User: A histidine stands out on an acidic stretch of helix in my target, a DUF6247 family protein from Streptomyces. What would suit this surface?

Target sequence: MVAHAAGSDSAVPSMPERTPKAMRAAIAEDAPHLLSDFDAHWKRAIGDTYDVGPVSAFLARWWCEFGIARDPELDAHVTELQHRAAEATDIAEAKALLDEVAKIRYSMRDLEPGE

Starting nanobody: EVQLVESGGGLVQPGGSLRLSCAASGRTVLIKTVGWFRQAPGQEREFVALIRWYGGDTDYSDSAKGRFTISRDNAKNTVYLQMNSLKPEDTGVYFCAARLERRREFDYWGQGTQVTVSS

Co-folded model of the target and the binder:
Amino acid sequence: MVAHAAGSDSAVPSMPERTPKAMRAAIAEDAPHLLSDFDAHWKRAIGDTYDVGPVSAFLARWWCEFGIARDPELDAHVTELQHRAAEATDIAEAKALLDEVAKIRYSMRDLEPGE
Amino acid sequence: EVQLVESGGGLVQPGGSLRLSCAASGRTVLIKTVGWFRQAPGQEREFVALIRWYGGDTDYSDSAKGRFTISRDNAKNTVYLQMNSLKPEDTGVYFCAARLERRREFDYWGQGTQVTVSS
């Protein structure tokens, strides 16, 4: 089977190892628009506190953010859902759209290094 | 691993409608595209329709355009094929298939569901 799958999905960068160093390298290379927020969060949560306790939660968050950001089509879809939610006048519609975003973000936890 | 299960096939008169379902399970986060294919006895399996898992972009074979609609339930891991204005030449076994990220081929296939269109 050719053509319909061609062009878009073969270029999606793989997920890095689950370490702060590897995550930062992947973000810098493949989703650089996240880098300043990543570094600020690291500084606030770990760097300034001298506490490594939050590292697991830090990685879990940025894993999911990178899982979306590395994939332009998925990122555009999430962005569209968020914009529609912000514009919705019906509270139930806005909630349903944001619930879908949350479900997508949460599903990124299922990605593994190399995927 | 991804598992796909089709349902909704059956016997219908010409001009009738059926809605096929494809329920995906397993490592569904890896799915990029789901397609429907069909195979009549003695024929090669042919493309019917596809949908991107996120974003919902679709494409159709010439024979399906205007009559069939592929869709995905955003709340579920399920892809549908709404088939309207069915003709006897639509008879066959309908398969759903998934293409995963970093793959060029549809590597995962369901068991198929029989659609029969006859008077």
């Amino acid at each position: 089977m050719v053509a319909h799958a061609a062009g878009s999905d073969s270029a999606v960068p793989s997920m890095p190892e689950r370490t702060p160093k590897a995550m930062r390298a992947a973000i810098a290379e493949d989703a650089p628009h996240l880098l300043s927020d990543f570094d600020a969060h690291w500084k606030r949560a770990i760097g300034d506190t001298y506490d490594v306790g939050p590292v697991s939660a830090f990685l879990a968050r940025w894993w999911c953010e990178f899982g979306i950001a590395r994939d332009p089509e998925l990122d555009a879809h999430v962005t569209e859902l968020q914009h529609r939610a912000a514009e919705a006048t019906d509270i139930a519609e806005a909630k349903a759209l944001l619930d879908e975003v949350a479900k997508i973000r949460y599903s990124m936890r299922d990605l593994e290094p190399g995927e | 691993e991804v598992q796909l299960v089709e349902s909704g096939g059956g016997l219908v008169q010409p001009g009738g409608s059926l809605r096929l379902s494809c329920a995906a399970s397993g490592r569904t986060v890896l799915i990029k595209t789901v397609g429907w294919f069909r195979q009549a006895p003695g024929q090669e399996r042919e493309f019917v329709a596809l949908i991107r898992w996120y974003g919902g972009d679709t494409d159709y074979s010439d024979s399906a355009k205007g009559r069939f609609t592929i869709s995905r339930d955003n709340a579920k891991n399920t892809v549908y094929l709404q088939m309207n204005s069915l003709k006897p030449e639509d008879t066959g076994v309908y398969f759903c298939a998934a293409r995963l990220e970093r793959r060029r081929e549809f590597d995962y296939w369901g068991q198929g569901t029989q659609v029969t269109v006859s008077s």

Advisor: Every structure and binding effect here comes from computation, not measurement. Numbering is sequential along each chain. Replacements are in the nanobody, and the residues they contact are the target's.

User: The first candidate is T33V, in CDR1. What does it do?

Advisor: The starting design has no reliable pose, so Thr33 has no known partners. The replacement is predicted to boost binding and is kept. Val33 only grazes Ala6, too little to explain the gain.

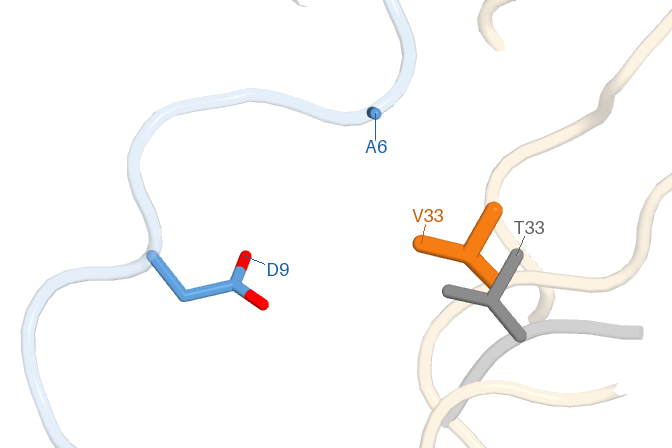
T33V near target Ala6 and Asp9, with the old side chain gray, the new one orange and the target blue. The close-ups each come from a single predicted structure, whose polar contacts are dashed; only those that persist from model to model count as bonds in the text.

User: What about Y54M, D59M and R99Y?

Advisor: In CDR2, Tyr54 rests against Glu73, Leu74 and His77, and Asp59 against Ala5. CDR3's Arg99 forms a salt bridge with Asp9 and hydrogen-bonds to Ala6's backbone. This candidate is expected to hurt badly. No credible pose emerges, and the three effects cannot be separated.

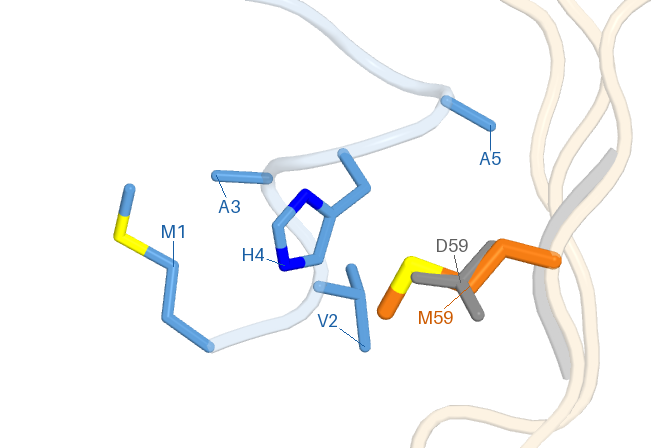
D59M overlaid on the earlier pose, near target His4 and Ala5.

User: And K32R with E101S?

Advisor: CDR1's Lys32 pairs with Asp71 and Glu73. CDR3's Glu101 pairs with Arg70 but sits near the like-charged Asp71. Predicted binding hardly changes, so neither is kept. The pose shifts, Arg32 bridges only to Asp71, and Ser101 brushes Val12 and Asp71. Relieved repulsion may offset the lost salt bridges.

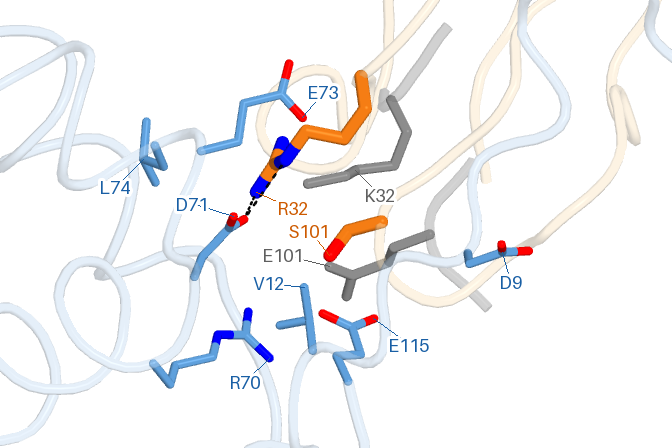
K32R and E101S with target Arg70, Asp71 and Glu73.

User: How do Y54L and R99M fare?

Advisor: They replace the ring beside His77 and the charge paired with Asp9. The pair is predicted to diminish binding sharply, leaving no dependable pose. Either loss could be responsible.

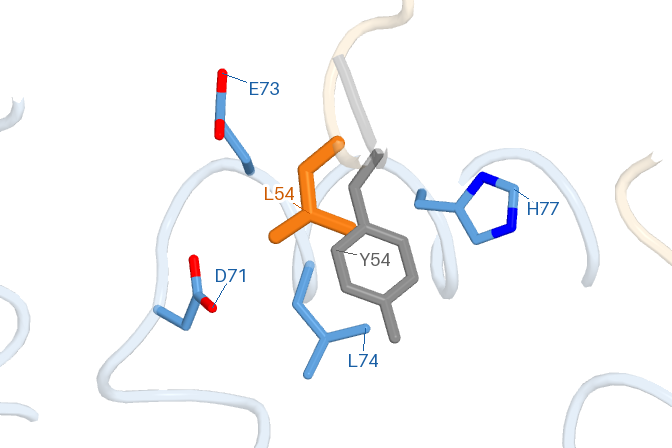
Y54L overlaid on the earlier pose, near target Glu73, Leu74 and His77.

User: What of V29L, R52H and D59F?

Advisor: CDR1's Val29 lies against Met108 and Leu111, and Asp59 against Ala5. CDR2's Arg52 bridges Asp9 and Glu73 and hydrogen-bonds to the backbone of Ala5 and Ala6. These replacements are expected to hurt greatly. The pose becomes uncertain, perhaps because histidine is shorter than arginine and mostly neutral.

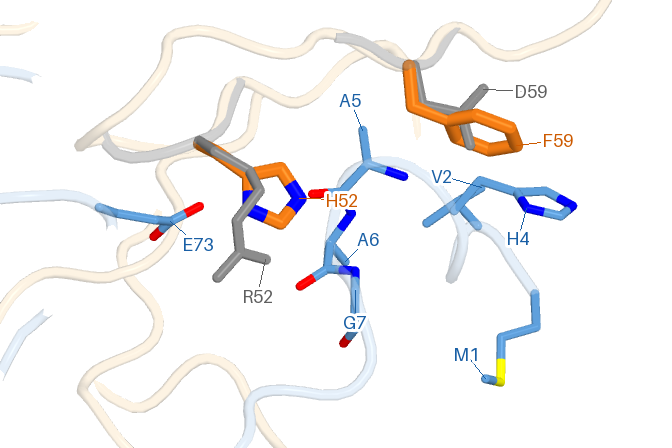
R52H and D59F overlaid on the earlier pose, near target Ala5, Ala6 and Glu73.

User: Suppose we make R52E and T58Y?

Advisor: Arg52 holds those two acids, while Thr58 just brushes Ala5. Binding is predicted to diminish steeply, with no convincing pose. Glutamate would plausibly repel Asp9 and Glu73, though the tyrosine may contribute.

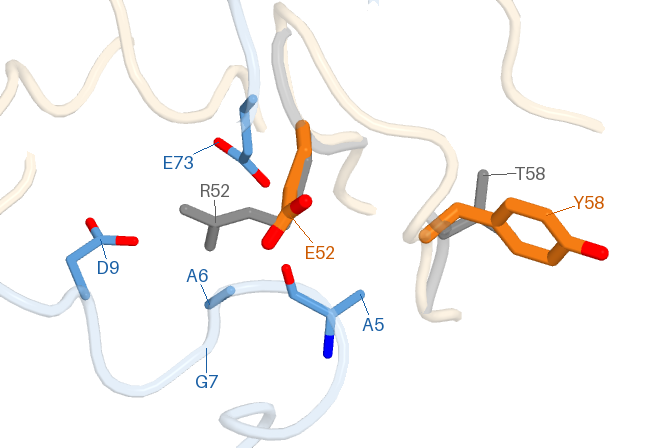
R52E and T58Y overlaid on the earlier pose, near target Ala5, Asp9 and Glu73.

User: What happens with G55V and E101V?

Advisor: CDR2's Gly55 scarcely reaches Glu73, and Glu101 sits by Arg70 and Asp71. The pair is predicted to boost binding greatly, making this the best design so far. In a shifted pose, Val55 presses against Glu73 and Val101 against Val12. The binder's framework Asn74 gains His77, while its Arg52 loses Asp9. Added packing and less repulsion probably help, but neither valine can take sole credit.

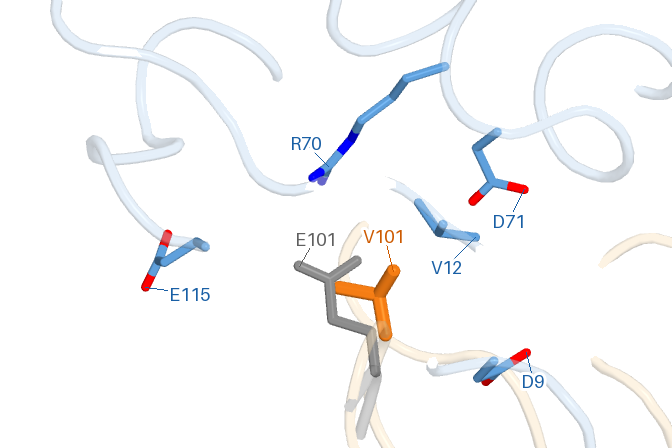
E101V with target Val12, Arg70 and Asp71.

User: Building on that, how about K32R, Y54R and E105G?

Advisor: Lys32 touches Asp9 and pairs with Asp71 and Glu73, Tyr54 covers its three helix residues, and CDR3's Glu105 has no lasting partner. The candidate is expected to hurt considerably. Arg32 adds a bridge to Asp9, Arg54 hydrogen-bonds to Ser107 and His77, and Gly105 grazes Ala5. The new polar bonds apparently cannot repay the packing lost at binder positions 54 and 29.

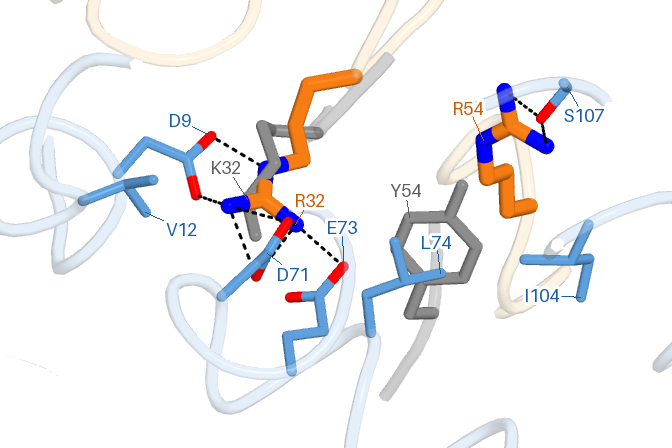
K32R and Y54R with target Asp9, Asp71, Glu73 and Ser107.

User: And V34M?

Advisor: CDR1's Val34 makes no consistent target contact. Binding is expected to stay about the same, so the replacement is set aside. Met34 stays out of the interface too.

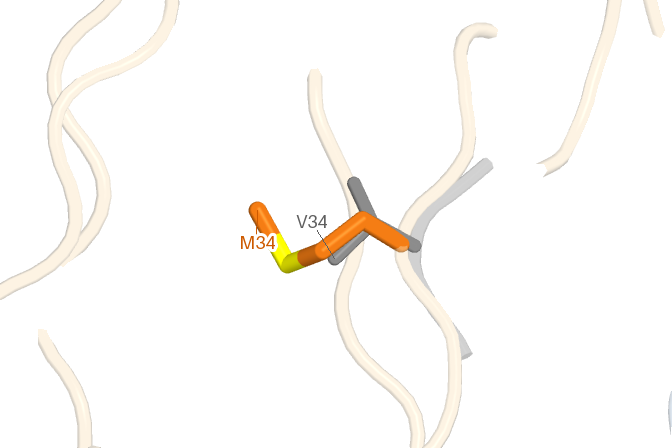
V34M, with no target residue close enough to draw.

User: What does Y54R do alone?

Advisor: Tyr54 spans Glu73, Leu74 and His77, and this replacement is predicted to diminish binding. Arg54 keeps Leu74 and hydrogen-bonds to Ser107 and, through its own backbone, His77. The pose shifts, moving the binder's Val29 off Ser107 and Met108. A flexible chain seems to cover this helix less well than a flat ring.

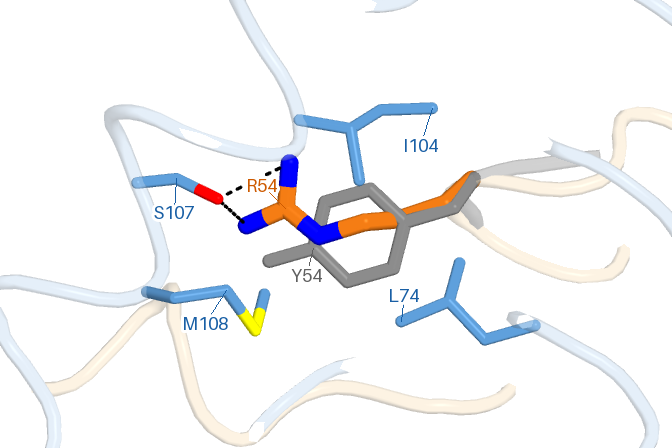
Y54R near target Leu74 and Ser107, with the old binder overlaid on the new pose.

User: How about L50M, Y54S and R99H?

Advisor: CDR2's Leu50 lightly touches Ala5, Tyr54 lies on the helix, and Arg99 pairs with Asp9. A large drop in binding is predicted, with no trustworthy pose. Losing ring and charge together is a likely cause.

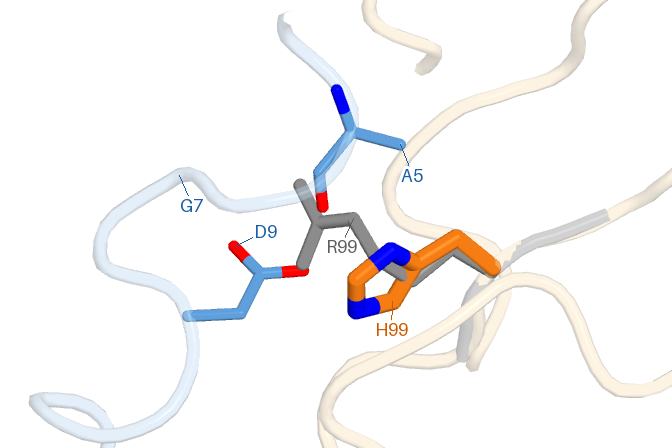
R99H overlaid on the earlier pose, near target Gly7 and Asp9.

User: What about R102F?

Advisor: CDR3's Arg102 hydrogen-bonds to Val12's backbone and lies along Pro13, Ser14 and Glu115. Replacing it is expected to hurt a great deal. The pose moves, and Phe102 retains only Glu115. Arginine's reach and hydrogen-bond donors probably suit these loops better than a nonpolar ring.

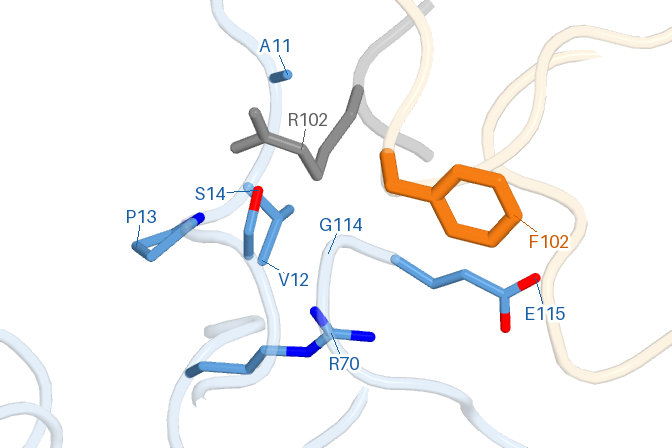
R102F with target Val12, Pro13, Ser14 and Glu115.

User: And R99L by itself?

Advisor: Arg99's contact is the salt bridge with Asp9. Leucine is predicted to diminish binding severely, and no reliable pose remains. This single replacement suggests that the charge pair anchors the complex.

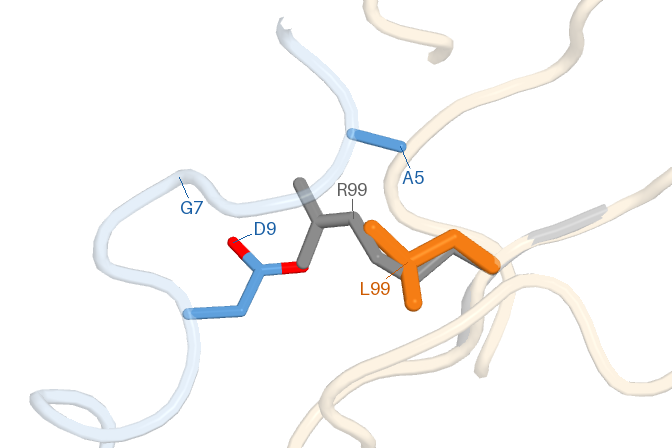
R99L overlaid on the earlier pose, near target Gly7 and Asp9.

User: What comes of V34M, D57I and L100F?

Advisor: Val34 and CDR2's Asp57 have no regular partners, and CDR3's Leu100 grazes Asp9. Together the replacements are expected to help, and all three carry forward. None makes steady target contact, although the binder's Lys32 now rests on Asp71 and its Phe47 on Ala5. The effect may be indirect, through loop shape.

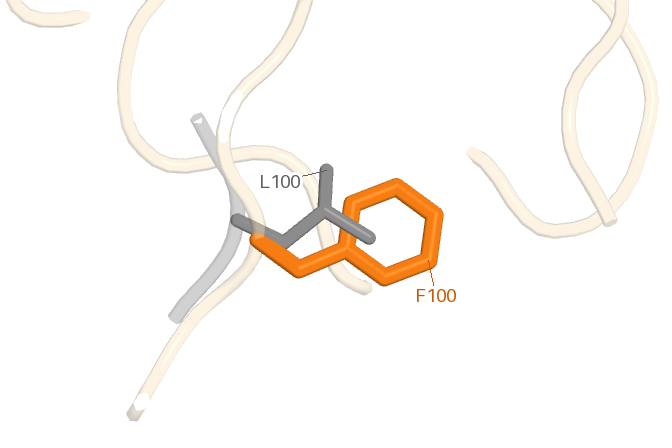
L100F, with no target residue close enough to draw.

User: How do R52D and R99S compare with that design?

Advisor: Arg52 pairs with Glu73, while Arg99 pairs with Asp9 and hydrogen-bonds to Gly7's backbone. The pair is predicted to diminish binding drastically, leaving the pose unresolved. Presumably this acidic surface tolerates the loss of positive charge poorly.

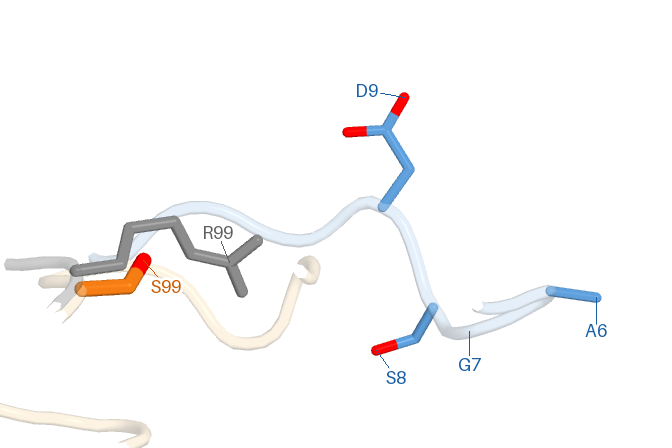
R99S with target Gly7, Ser8 and Asp9.

User: What about R27H and Y54I?

Advisor: CDR1's Arg27 bridges to Glu115 and hydrogen-bonds to Asp110's backbone, and Tyr54 keeps its usual three partners. This candidate is expected to hurt. His27 hydrogen-bonds to Glu115 without a salt bridge, and Ile54 touches Leu74 and Ile104 but leaves Glu73 and His77. Either could explain the decline.

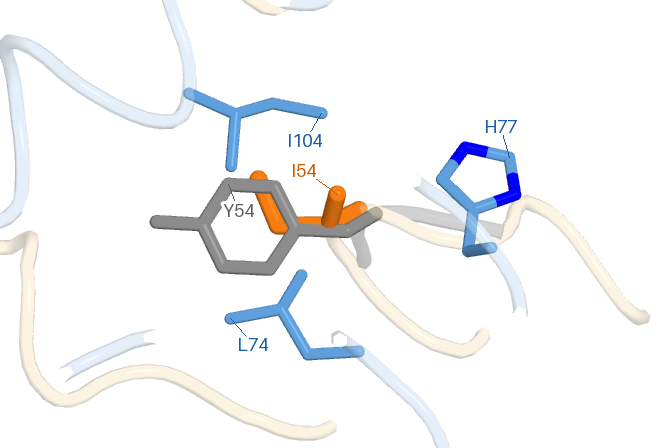
Y54I near target Leu74, His77 and Ile104, with the old binder overlaid on the new pose.

User: And Y54Q?

Advisor: Tyr54 again starts against Glu73, Leu74 and His77. Binding is predicted to diminish. In a shifted pose, Gln54 touches Leu74 and bonds to His77 through its own backbone. Like arginine and isoleucine, it packs against neither Glu73 nor His77, suggesting that the ring's breadth matters.

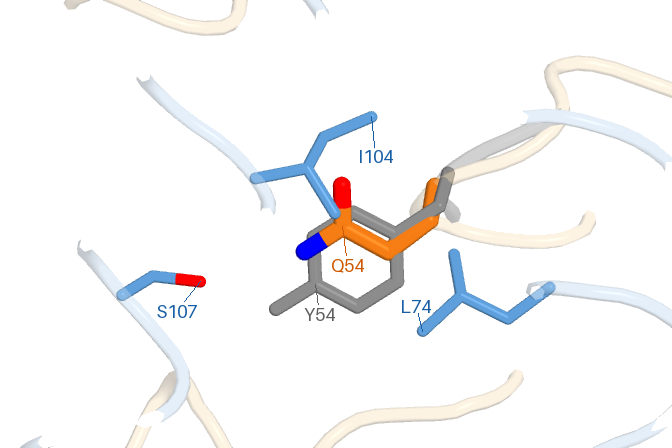
Y54Q near target Leu74, Ile104 and Ser107, with the old binder overlaid on the new pose.

User: Which design is best overall?

Advisor: The one carrying T33V, V34M, G55V, D57I, L100F and E101V. It has a well-defined modelled interface and is predicted to bind far better than the start.

Final sequence: EVQLVESGGGLVQPGGSLRLSCAASGRTVLIKVMGWFRQAPGQEREFVALIRWYVGITDYSDSAKGRFTISRDNAKNTVYLQMNSLKPEDTGVYFCAARFVRRREFDYWGQGTQVTVSS

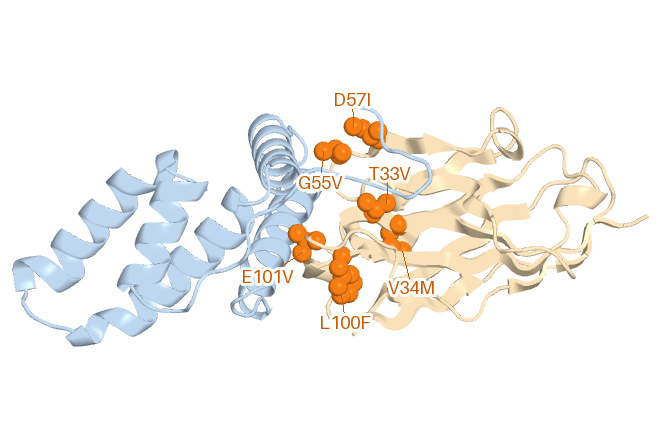
The final complex, with the target pale blue, the binder pale orange and changed side chains as orange spheres.

User: So what does this target want from a binder?

Advisor: The predictions favor positive side chains facing its acids: binder Arg99 at Asp9, Lys32 at Asp71 and Glu73, Arg52 at Glu73, and Arg27 at Glu115, plus Arg102 along Val12 to Ser14. They also favor Tyr54's ring across Glu73, Leu74 and His77, with compact valines at binder positions 29, 55 and 101 against Met108, Glu73 and Val12.

The evidence is clearest for Tyr54, Arg99 and Arg102, each replaced on its own. The predictions argue against trading that ring for a nonaromatic side chain, making those arginines nonpolar and, less directly, placing acids at binder positions 52 or 101.